# Side-chain swaps in a minibinder against TsaE

The target is the tRNA threonylcarbamoyladenosine biosynthesis protein TsaE, from the Terrabacteria group.

Target sequence: MKHEFKSISADQTIEFGKRLAALLKLGDIVLLTGDLGAGKTTITKGIAKGLNITEKVNSPTFNILKIYLKGDKPLFHIDAYRLEDDKRDIGLDEYIGEAGITVIEWPMYIKHLVPSEALEIKITHCDLTSRNIVISGSGHYTKVVSVIAKEFK

Starting minibinder: MKFELTEKQKEEVAELMIEIIEKNGLEFEDDNIEEAFLAALQIVLGLDFKEVLKFTNKFPNFVDIYYEVAEMMFEKLNQ

Here is the predicted structure of the unmutated complex.
């Protein structure tokens, strides 16, 4: 199932992430792609806010992984971009599964760790303040996409 | 086809990113750094902002250059 909508502001993008958090369950995987400066981290901040995480949410770009344990559910935020073609097991698989909500930026660099069913989100620029958001998923994520499609048009 | 900057241009973009973020009272967090990179790149190359917004999709290595320049920016901040 696939749905496309426009966010007219960073606040609306945060509200989208906050609403997603209410629909996500332990073990759910969110895959983020899109343009530089479009708002991948803004969506993640929204998710964190919806999980009542009070810690400052920053991109894990230079740390690969950030872990937020002080909310309603654990949040694992991974930026896979800087992972080289490294075949060593660095333990990321521990954070992709039942232990929490996992948000992965640039998931193509760790495709071998990503389950076949995941919630996919692409965010791109429309203009200075508005963004185009495409959300898609299969299996149990179909219900998540269906709820978002009713609430974000 | 690859996106290219000279070492001088990379340093100019990194310095301008700091100036943009600080003068606007922003924090050095990823959304602000990414937007500052696009704005600084626009200024250094004399391009229309609409053109720069397309570069993520136009050039396979554009995001590589971003991370390189962002690292240079952080190195300058720690001096």
């Amino acid at each position: 199932m696939k749905h496309e909508f426009k966010s007219i502001s960073a606040d609306q993008t945060i509200e989208f992430g906050k609403r997603l958090a209410a629909l996500l369950k332990l073990g759910d995987i969110v895959l983020l792609t899109g343009d530089l400066g479009a708002g991948k981290t803004t969506i993640t901040k929204g998710i964190a806010k919806g999980l009542n995480i009070t810690e400052k949410v920053n991109s894990p770009t230079f740390n690969i992984l950030k872990i937020y344990l002080k909310g309603d559910k654990p949040l694992f935020h991974i930026d896979a971009y800087r992972l080289e073609d490294d075949k060593r097991d660095i333990g990321l698989d521990e954070y992709i599964g039942e232990a929490g909500i996992t948000v992965i930026e640039w998931p193509m660099y760790i495709k071998h760790l990503v389950p076949s069913e995941a919630l996919e989100i692409k965010i791109t620029h429309c203009d200075l303040t508005s963004r185009n958001i495409v959300i898609s998923g299969s299996g149990h994520y179909t219900k998540v996409v269906s709820v978002i499609a009713k609430e974000f048009k | 086809m690859k996106f290219e900057l000279t070492e001088k241009q990379k340093e100019e973009v990194a310095e301008l990113m700091i100036e943009i973020i600080e003068k606007n009272g922003l924090e050095f967090e990823d959304d602000n750094i990414e937007e500052a990179f696009l704005a600084a790149l626009q200024i250094v190359l004399g391009l229309d902002f609409k053109e720069v917004l397309k570069f993520t999709n136009k050039f396979p290595n554009f995001v590589d250059i971003y991370y390189e320049v962002a690292e240079m920016m952080f190195e300058k901040l720690n001096q």

All structures and binding outcomes here are computed predictions, not measurements.

## Mutant 1

Tyr67→Phe, in the binder's helix 4, leaves predicted binding about unchanged. The tyrosine lies against target Thr61 and Tyr81 and hydrogen-bonds to Asp79, whereas phenylalanine keeps only the Tyr81 contact. The hydroxyl apparently contributes little, and the starting design stays.

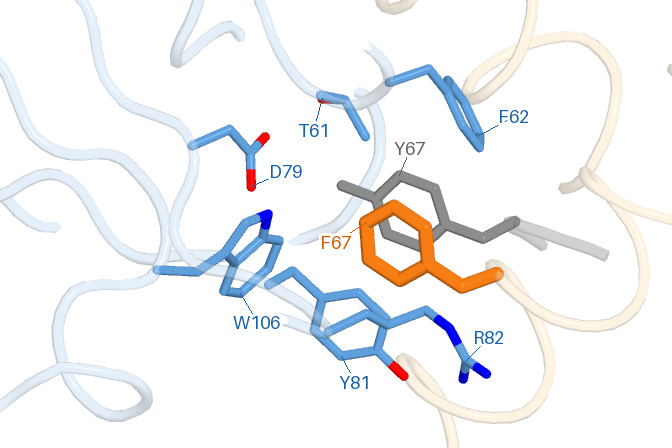
Tyr67→Phe near target Thr61, Asp79 and Tyr81, with the old side chain gray, the new one orange and target residues blue. These views use one predicted model apiece and draw its polar contacts as dashes; a bond that most other predictions lack is treated as absent in the text.

## Mutant 2

Glu27→Asp with Asn57→Leu scores below the starting design, and the complex can no longer be modelled reliably. Glu27, in a binder loop, had formed a salt bridge with target Lys56, and Asn57 in helix 3 had hydrogen-bonded to target Asp35. Aspartate has less reach and leucine offers no side-chain hydrogen bond, so either could be responsible.

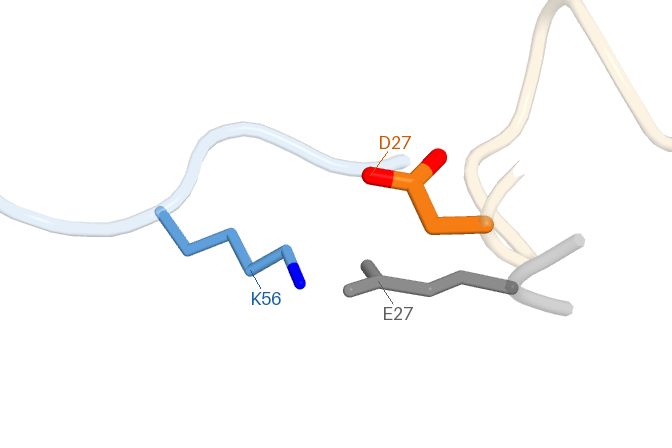
Glu27→Asp beside target Lys56.

## Mutant 3

Asp31→Ser and Leu38→Met, both in helix 2, bring a predicted loss and leave the binder's placement uncertain. Asp31 had engaged Thr41, Thr42 and Lys45 on a target helix, while Leu38 only grazed target Leu36 and His125. Removing the carboxylate is the likelier cause, though the swaps are not separated.

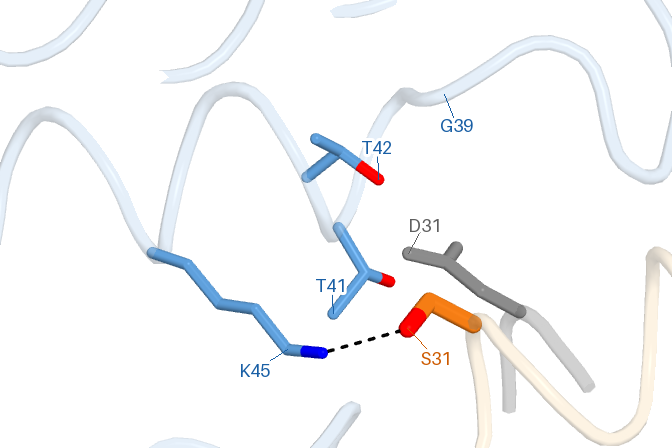
Asp31→Ser with target Gly39, Thr41, Thr42 and Lys45.

## Mutant 4

With Glu29→Thr and Glu34→Tyr, the binder is predicted to bind worse, and no dependable docking emerges. The loop residue Glu29 had paired with target Lys45. Glu34, in helix 2, had rested on the target's Leu36–Gly37 loop, hydrogen-bonding to its backbone. Losing two acids may suit this surface poorly, and the binder's original sequence stands.

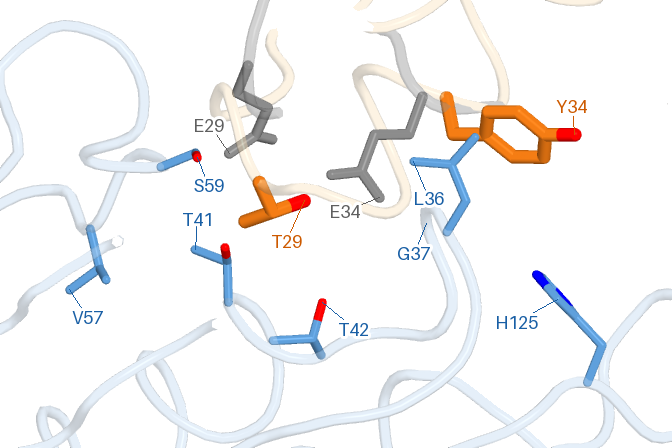
Glu34→Tyr and Glu29→Thr with target Leu36, Gly37, Thr41 and Thr42.

## Mutant 5

Asn57→Arg, Glu71→Asp and Phe74→Gln together improve predicted binding, making this the best design so far. Arg57 turns the hydrogen bond with target Asp35 into a salt bridge and also reaches the backbone of target His125. In helix 4, Asp71 retains the salt bridge to target Arg82, and Gln74 still lies on target Phe62.

Elsewhere, binder Glu34 gains a salt bridge to target Lys40, while binder Thr56 loses hold of target Asp35 and Leu36. The long, positive arginine is a plausible source of the gain, but it is not tested alone.

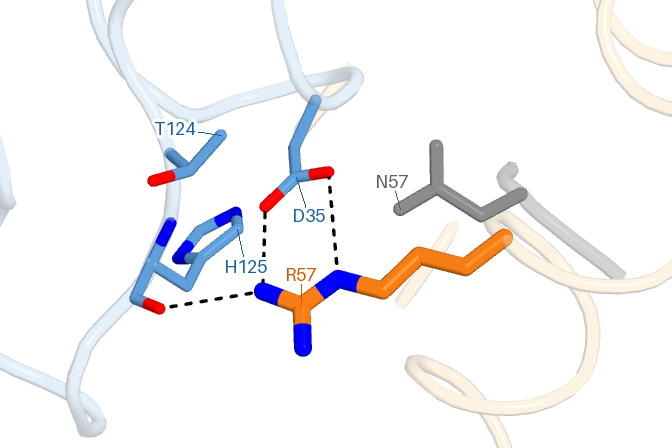
Asn57→Arg with target Asp35, Thr124 and His125.

## Mutant 6

Asp30→Gly with Asp64→Pro scores above the best design so far, and both swaps are kept. The loop residue Asp30 had hydrogen-bonded to target Thr41, Ser59 and Thr61, but sat near the like charge of target Glu105. Glycine gives up those bonds and removes that charge. In helix 4, Pro64 packs against target Tyr81 where aspartate had hydrogen-bonded to it. Less repulsion, better nonpolar packing or both may outweigh the lost bonds.

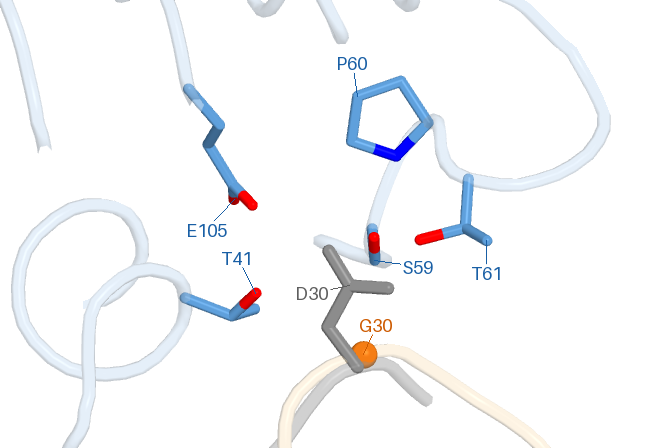
Asp30→Gly with target Thr41, Ser59, Thr61 and Glu105.

## Mutant 7

Tyr67→Phe, on this newer background, makes no appreciable difference to predicted binding. Both rings nestle among target Thr61, Asp79, Tyr81, Arg82 and Trp106, and only the hydrogen bonds to Asp79 and Trp106 disappear. The ring seems to matter more than its hydroxyl. Binder Tyr67 remains.

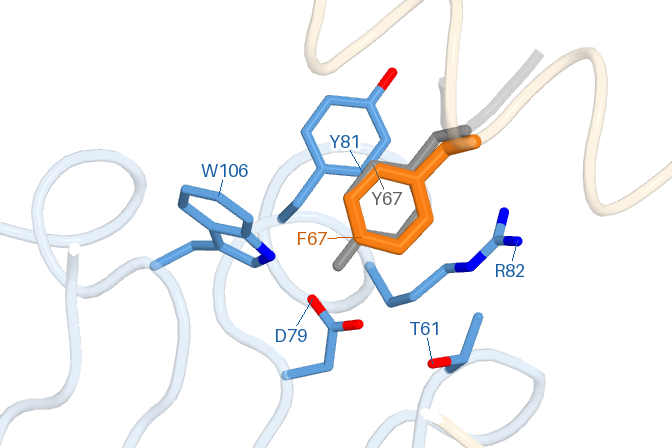
Tyr67→Phe among target Thr61, Asp79, Tyr81, Arg82 and Trp106.

## Mutant 8

Pro60→Glu with Tyr67→Arg produces a large predicted loss. The loop proline had only brushed target Tyr109, and glutamate finds no lasting partner. Arg67 contacts target Tyr81 and Glu84 but abandons the rest of the tyrosine's pocket, and binder Pro64 comes off Tyr81. That pocket probably prefers an aromatic ring, although removing Pro60 could also loosen the binder's loop.

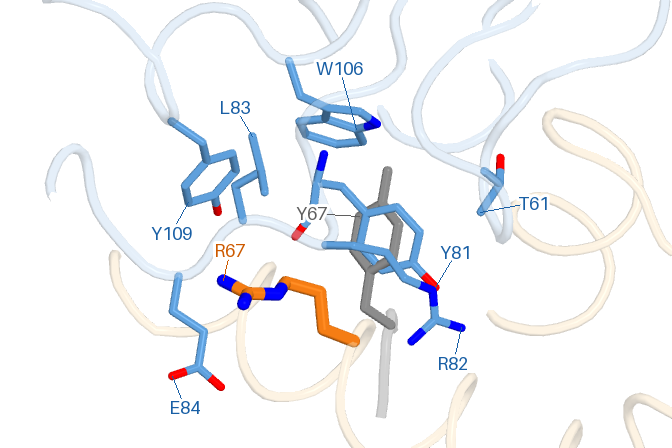
Tyr67→Arg with target Tyr81, Arg82, Glu84 and Trp106.

## Mutant 9

Thr56→His, in helix 3, is predicted to bind better and is carried forward. The threonine no longer had a steady partner. Histidine packs against target Asp35 and Leu36 and hydrogen-bonds to the Leu36 backbone, restoring contacts lost in mutant 5. As the only swap, it earns the credit, probably because its ring fits well against this target loop.

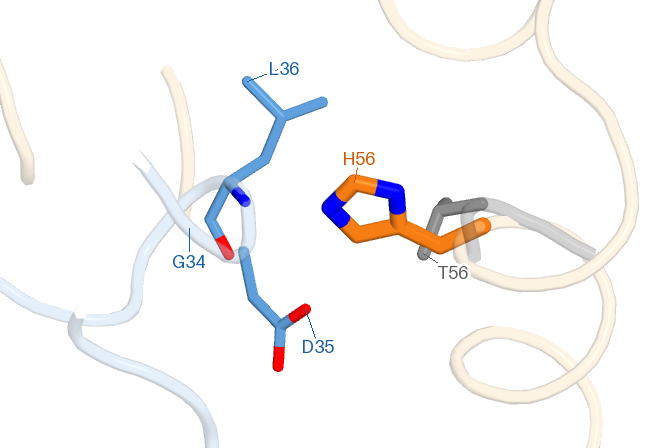
Thr56→His with target Gly34, Asp35 and Leu36.

## Mutant 10

Asp31→Pro scores far below the best design so far, with no reliable model of the complex. At the start of helix 2, the aspartate had lain against target Gly39 and Thr41 and hydrogen-bonded to both the backbone and side chain of Thr42. Proline's side chain can make neither bond. Together with mutant 3, this suggests that the carboxylate anchors the binder.

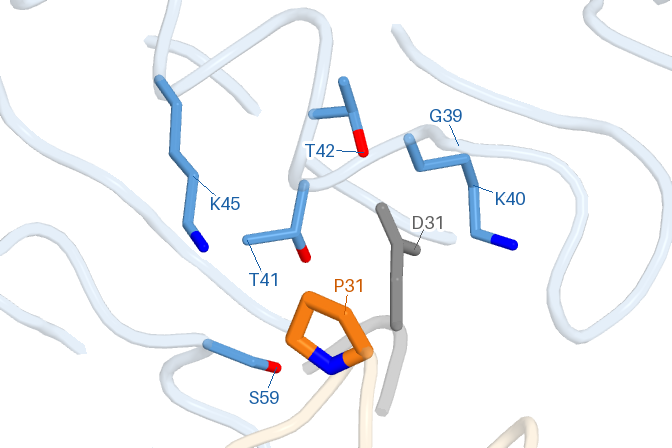
Asp31→Pro with target Gly39, Lys40, Thr41 and Thr42.

## Mutant 11

Met1→His with Gln74→Tyr gives a predicted gain and becomes the best design so far. The binder's first residue makes no persistent target contact in either form, and Tyr74 lies on target Phe62 just as glutamine did. Ring-to-ring packing may help, but the contacts alone do not explain the gain.

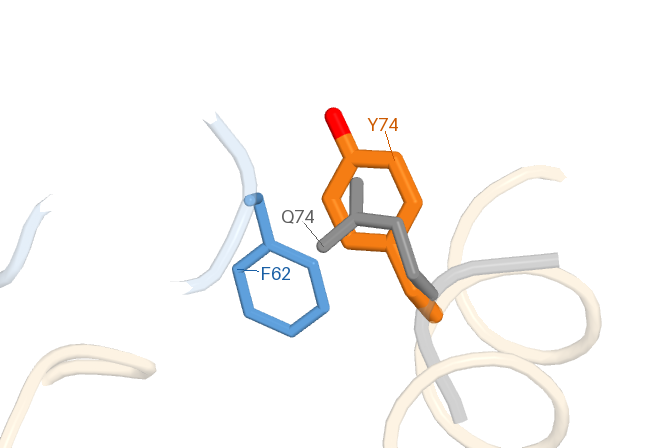
Gln74→Tyr beside target Phe62.

## Mutant 12

For Gly30→Ser with Asp71→Trp, predicted binding is reduced. Ser30 adds a hydrogen bond to target Thr41 and touches Ser59. Trp71 trades the salt bridge to target Arg82 for packing on target Phe62, which binder Ala70 no longer touches. The missing charge pair may be the cost, or the binder's loop may prefer glycine's flexibility. Neither swap is kept.

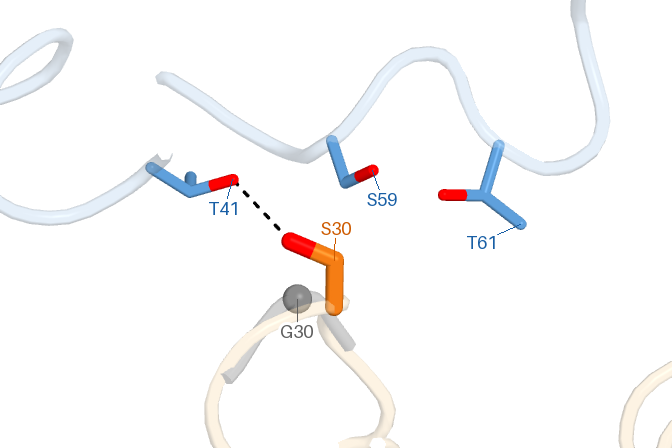
Gly30→Ser with target Thr41, Ser59 and Thr61.

## Mutant 13

Glu27→Phe plus Glu34→Asp is predicted to bind worse than the best design so far. Phe27 loses the salt bridge to target Lys56, and binder Glu29 switches to that lysine from target Lys45. Asp34 keeps the backbone bond to target Gly37 but no longer pairs with Lys40, presumably being too short. Binder Asp31 also loses part of its grip, so the penalty may have several sources.

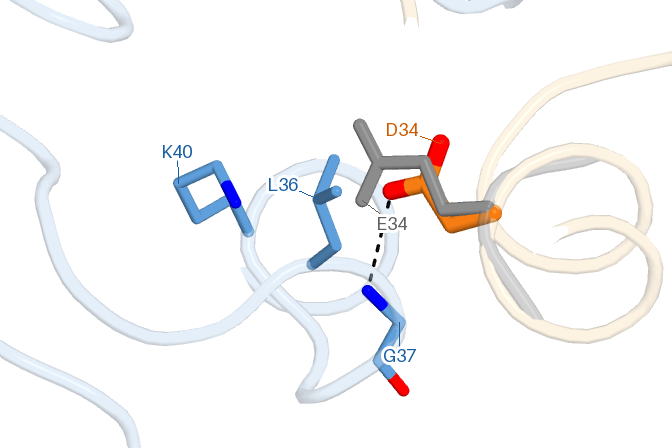
Glu34→Asp with target Leu36, Gly37 and Lys40.

## Mutant 14

Glu29→Asp and His56→Gln together score below the best design so far. Asp29 still pairs with target Lys45, though it no longer touches Asn58, and Gln56 reproduces histidine's contacts with target Asp35 and Leu36. Such similar contacts explain little. A shorter acid or a more flexible side chain at binder position 56 may simply fit less well.

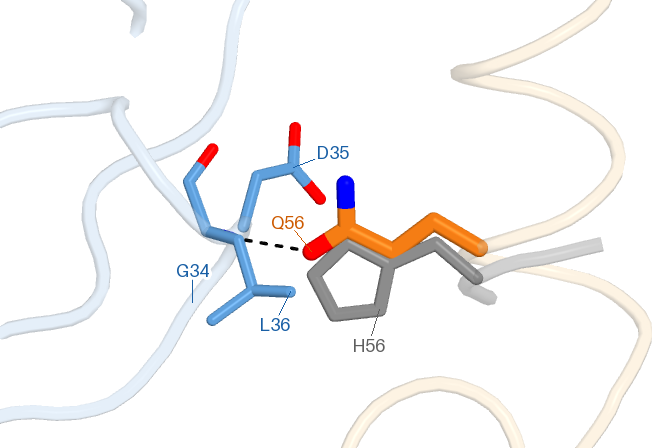
His56→Gln with target Gly34, Asp35 and Leu36.

## Mutant 15

His56→Arg sharply reduces predicted binding, and the binder has no trustworthy position on the target. Histidine had fitted against target Asp35 and Leu36. A positive charge might seem welcome there, but binder Arg57 already pairs with Asp35, and a second long arginine may crowd a site suited to a compact ring.

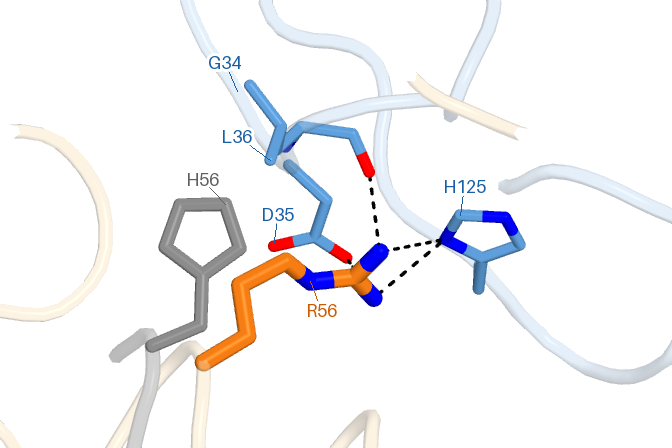
His56→Arg with target Asp35, Leu36 and His125.

## Mutant 16

Glu34→Ala with Pro64→Leu brings a large predicted loss. Ala34 still touches target Leu36 but forfeits the Gly37 hydrogen bond and the Lys40 salt bridge. Leu64 trades packing on target Tyr81 for a hydrogen bond from its backbone, and binder Tyr67 loses packing against target Asp79 and Trp106. Two parts of the interface are disturbed, so neither swap can take sole blame.

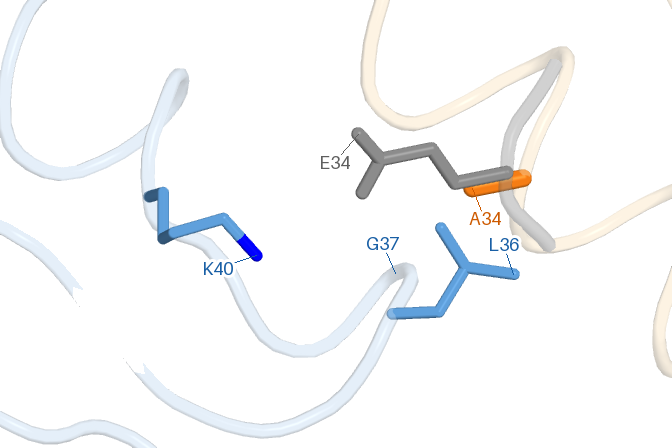
Glu34→Ala with target Leu36, Gly37 and Lys40.

## Mutant 17

Glu35→Leu, Leu38→Phe and Phe49→Met score far below the best design so far and yield no convincing complex. In helix 2, Glu35 had touched target Gly37 and paired with Arg131, while Leu38 lay on target Leu36. Phe49, in helix 3, had packed against target His125. A lost charge, added bulk or a missing ring could each disrupt the fit.

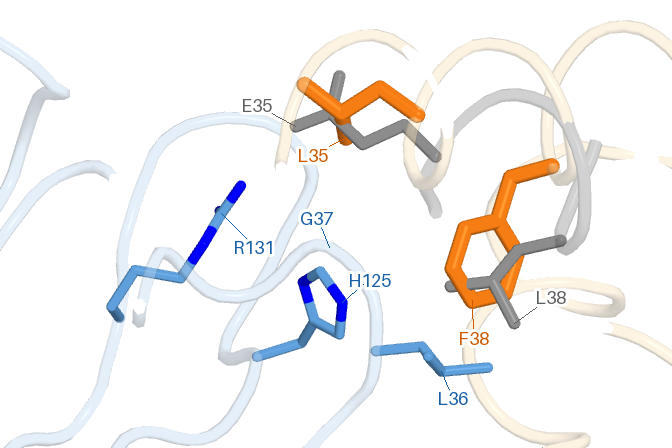
Glu35→Leu and Leu38→Phe with target Leu36, Gly37, His125 and Arg131.

## Mutant 18

With Glu35→Leu and Ala70→Leu, predicted binding is improved, and both swaps are adopted. Leu35 keeps the contact with target Gly37 but gives up the Arg131 salt bridge. Leu70, in helix 4, leaves target Phe62 and only skims Thr61 and Arg82. These contacts do not account for the gain. Still, the salt bridge looks dispensable, which shifts suspicion in mutant 17 toward the swaps at binder positions 38 and 49.

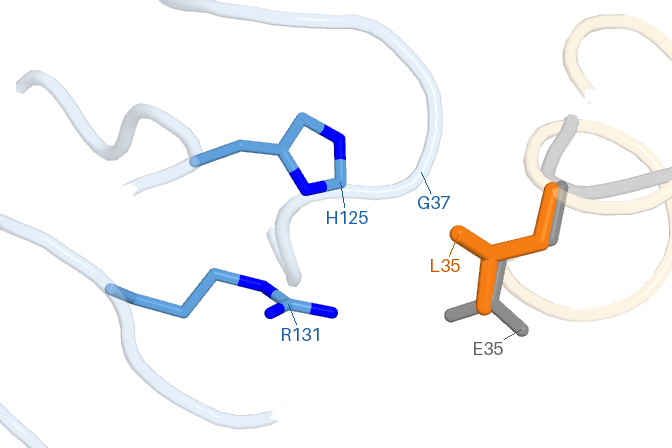
Glu35→Leu with target Gly37, His125 and Arg131.

## Mutant 19

Tyr66→Asn, in helix 4, is predicted to bind far worse. The tyrosine had packed against target Leu36, whereas asparagine merely grazes target Tyr81. Binder Phe62 also loses Leu36, and binder His56 loses its backbone bond to that residue. The large ring probably supports a whole cluster around the leucine, which a small polar side chain cannot do.

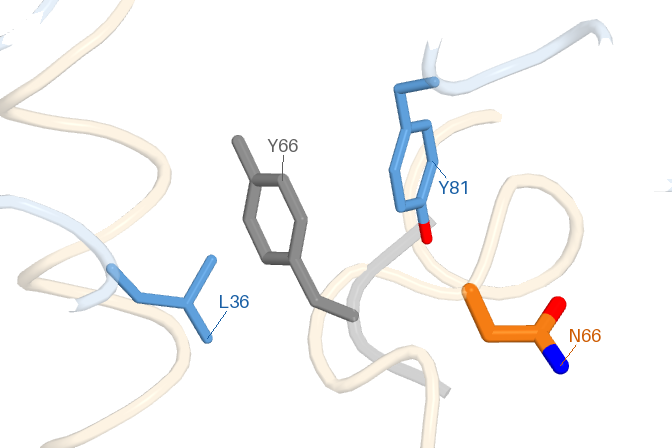
Tyr66→Asn with target Leu36 and Tyr81.

## The final design

Mutant 18 is the best overall, scoring far above the starting design with a confidently predicted interface. It carries Met1→His, Asp30→Gly, Glu35→Leu, Thr56→His, Asn57→Arg, Asp64→Pro, Ala70→Leu, Glu71→Asp and Phe74→Tyr.

Final sequence: HKFELTEKQKEEVAELMIEIIEKNGLEFEGDNIELAFLAALQIVLGLDFKEVLKFHRKFPNFVPIYYEVLDMMYEKLNQ

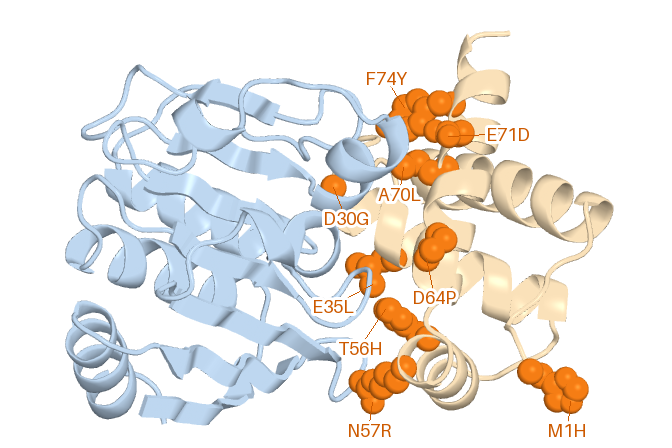
The final complex, with the target pale blue, the binder pale orange and side chains that differ from the start as orange spheres.

## What TsaE wants from a binder

The predictions favor enclosing target Leu36 with nonpolar side chains, here binder Phe37, Leu38, Phe62 and especially Tyr66. Beside them, binder His56 suits the loop's backbone, and Arg57 complements target Asp35. Binder Phe49 and Leu53 cover target His125.

They also favor well-placed acids: binder Asp31 at target Thr41 and Thr42, a full-length Glu34 reaching target Gly37 and Lys40, and Glu27, Glu29 and Asp71 facing target Lys56, Lys45 and Arg82, respectively. Along helix 4, the preferred pattern is Pro64 on target Tyr81, either tyrosine or phenylalanine at 67 in the pocket by target Trp106, and Tyr74 on target Phe62. Many of these preferences rest on combined swaps or on modelled contacts alone.

The clearest things to avoid in the binder are proline at 31, arginine at 56 and asparagine at 66, each a large predicted loss by itself. With less certainty, the predictions disfavor arginine at 67, shortening or neutralizing Glu34, and an acid at 30 near target Glu105.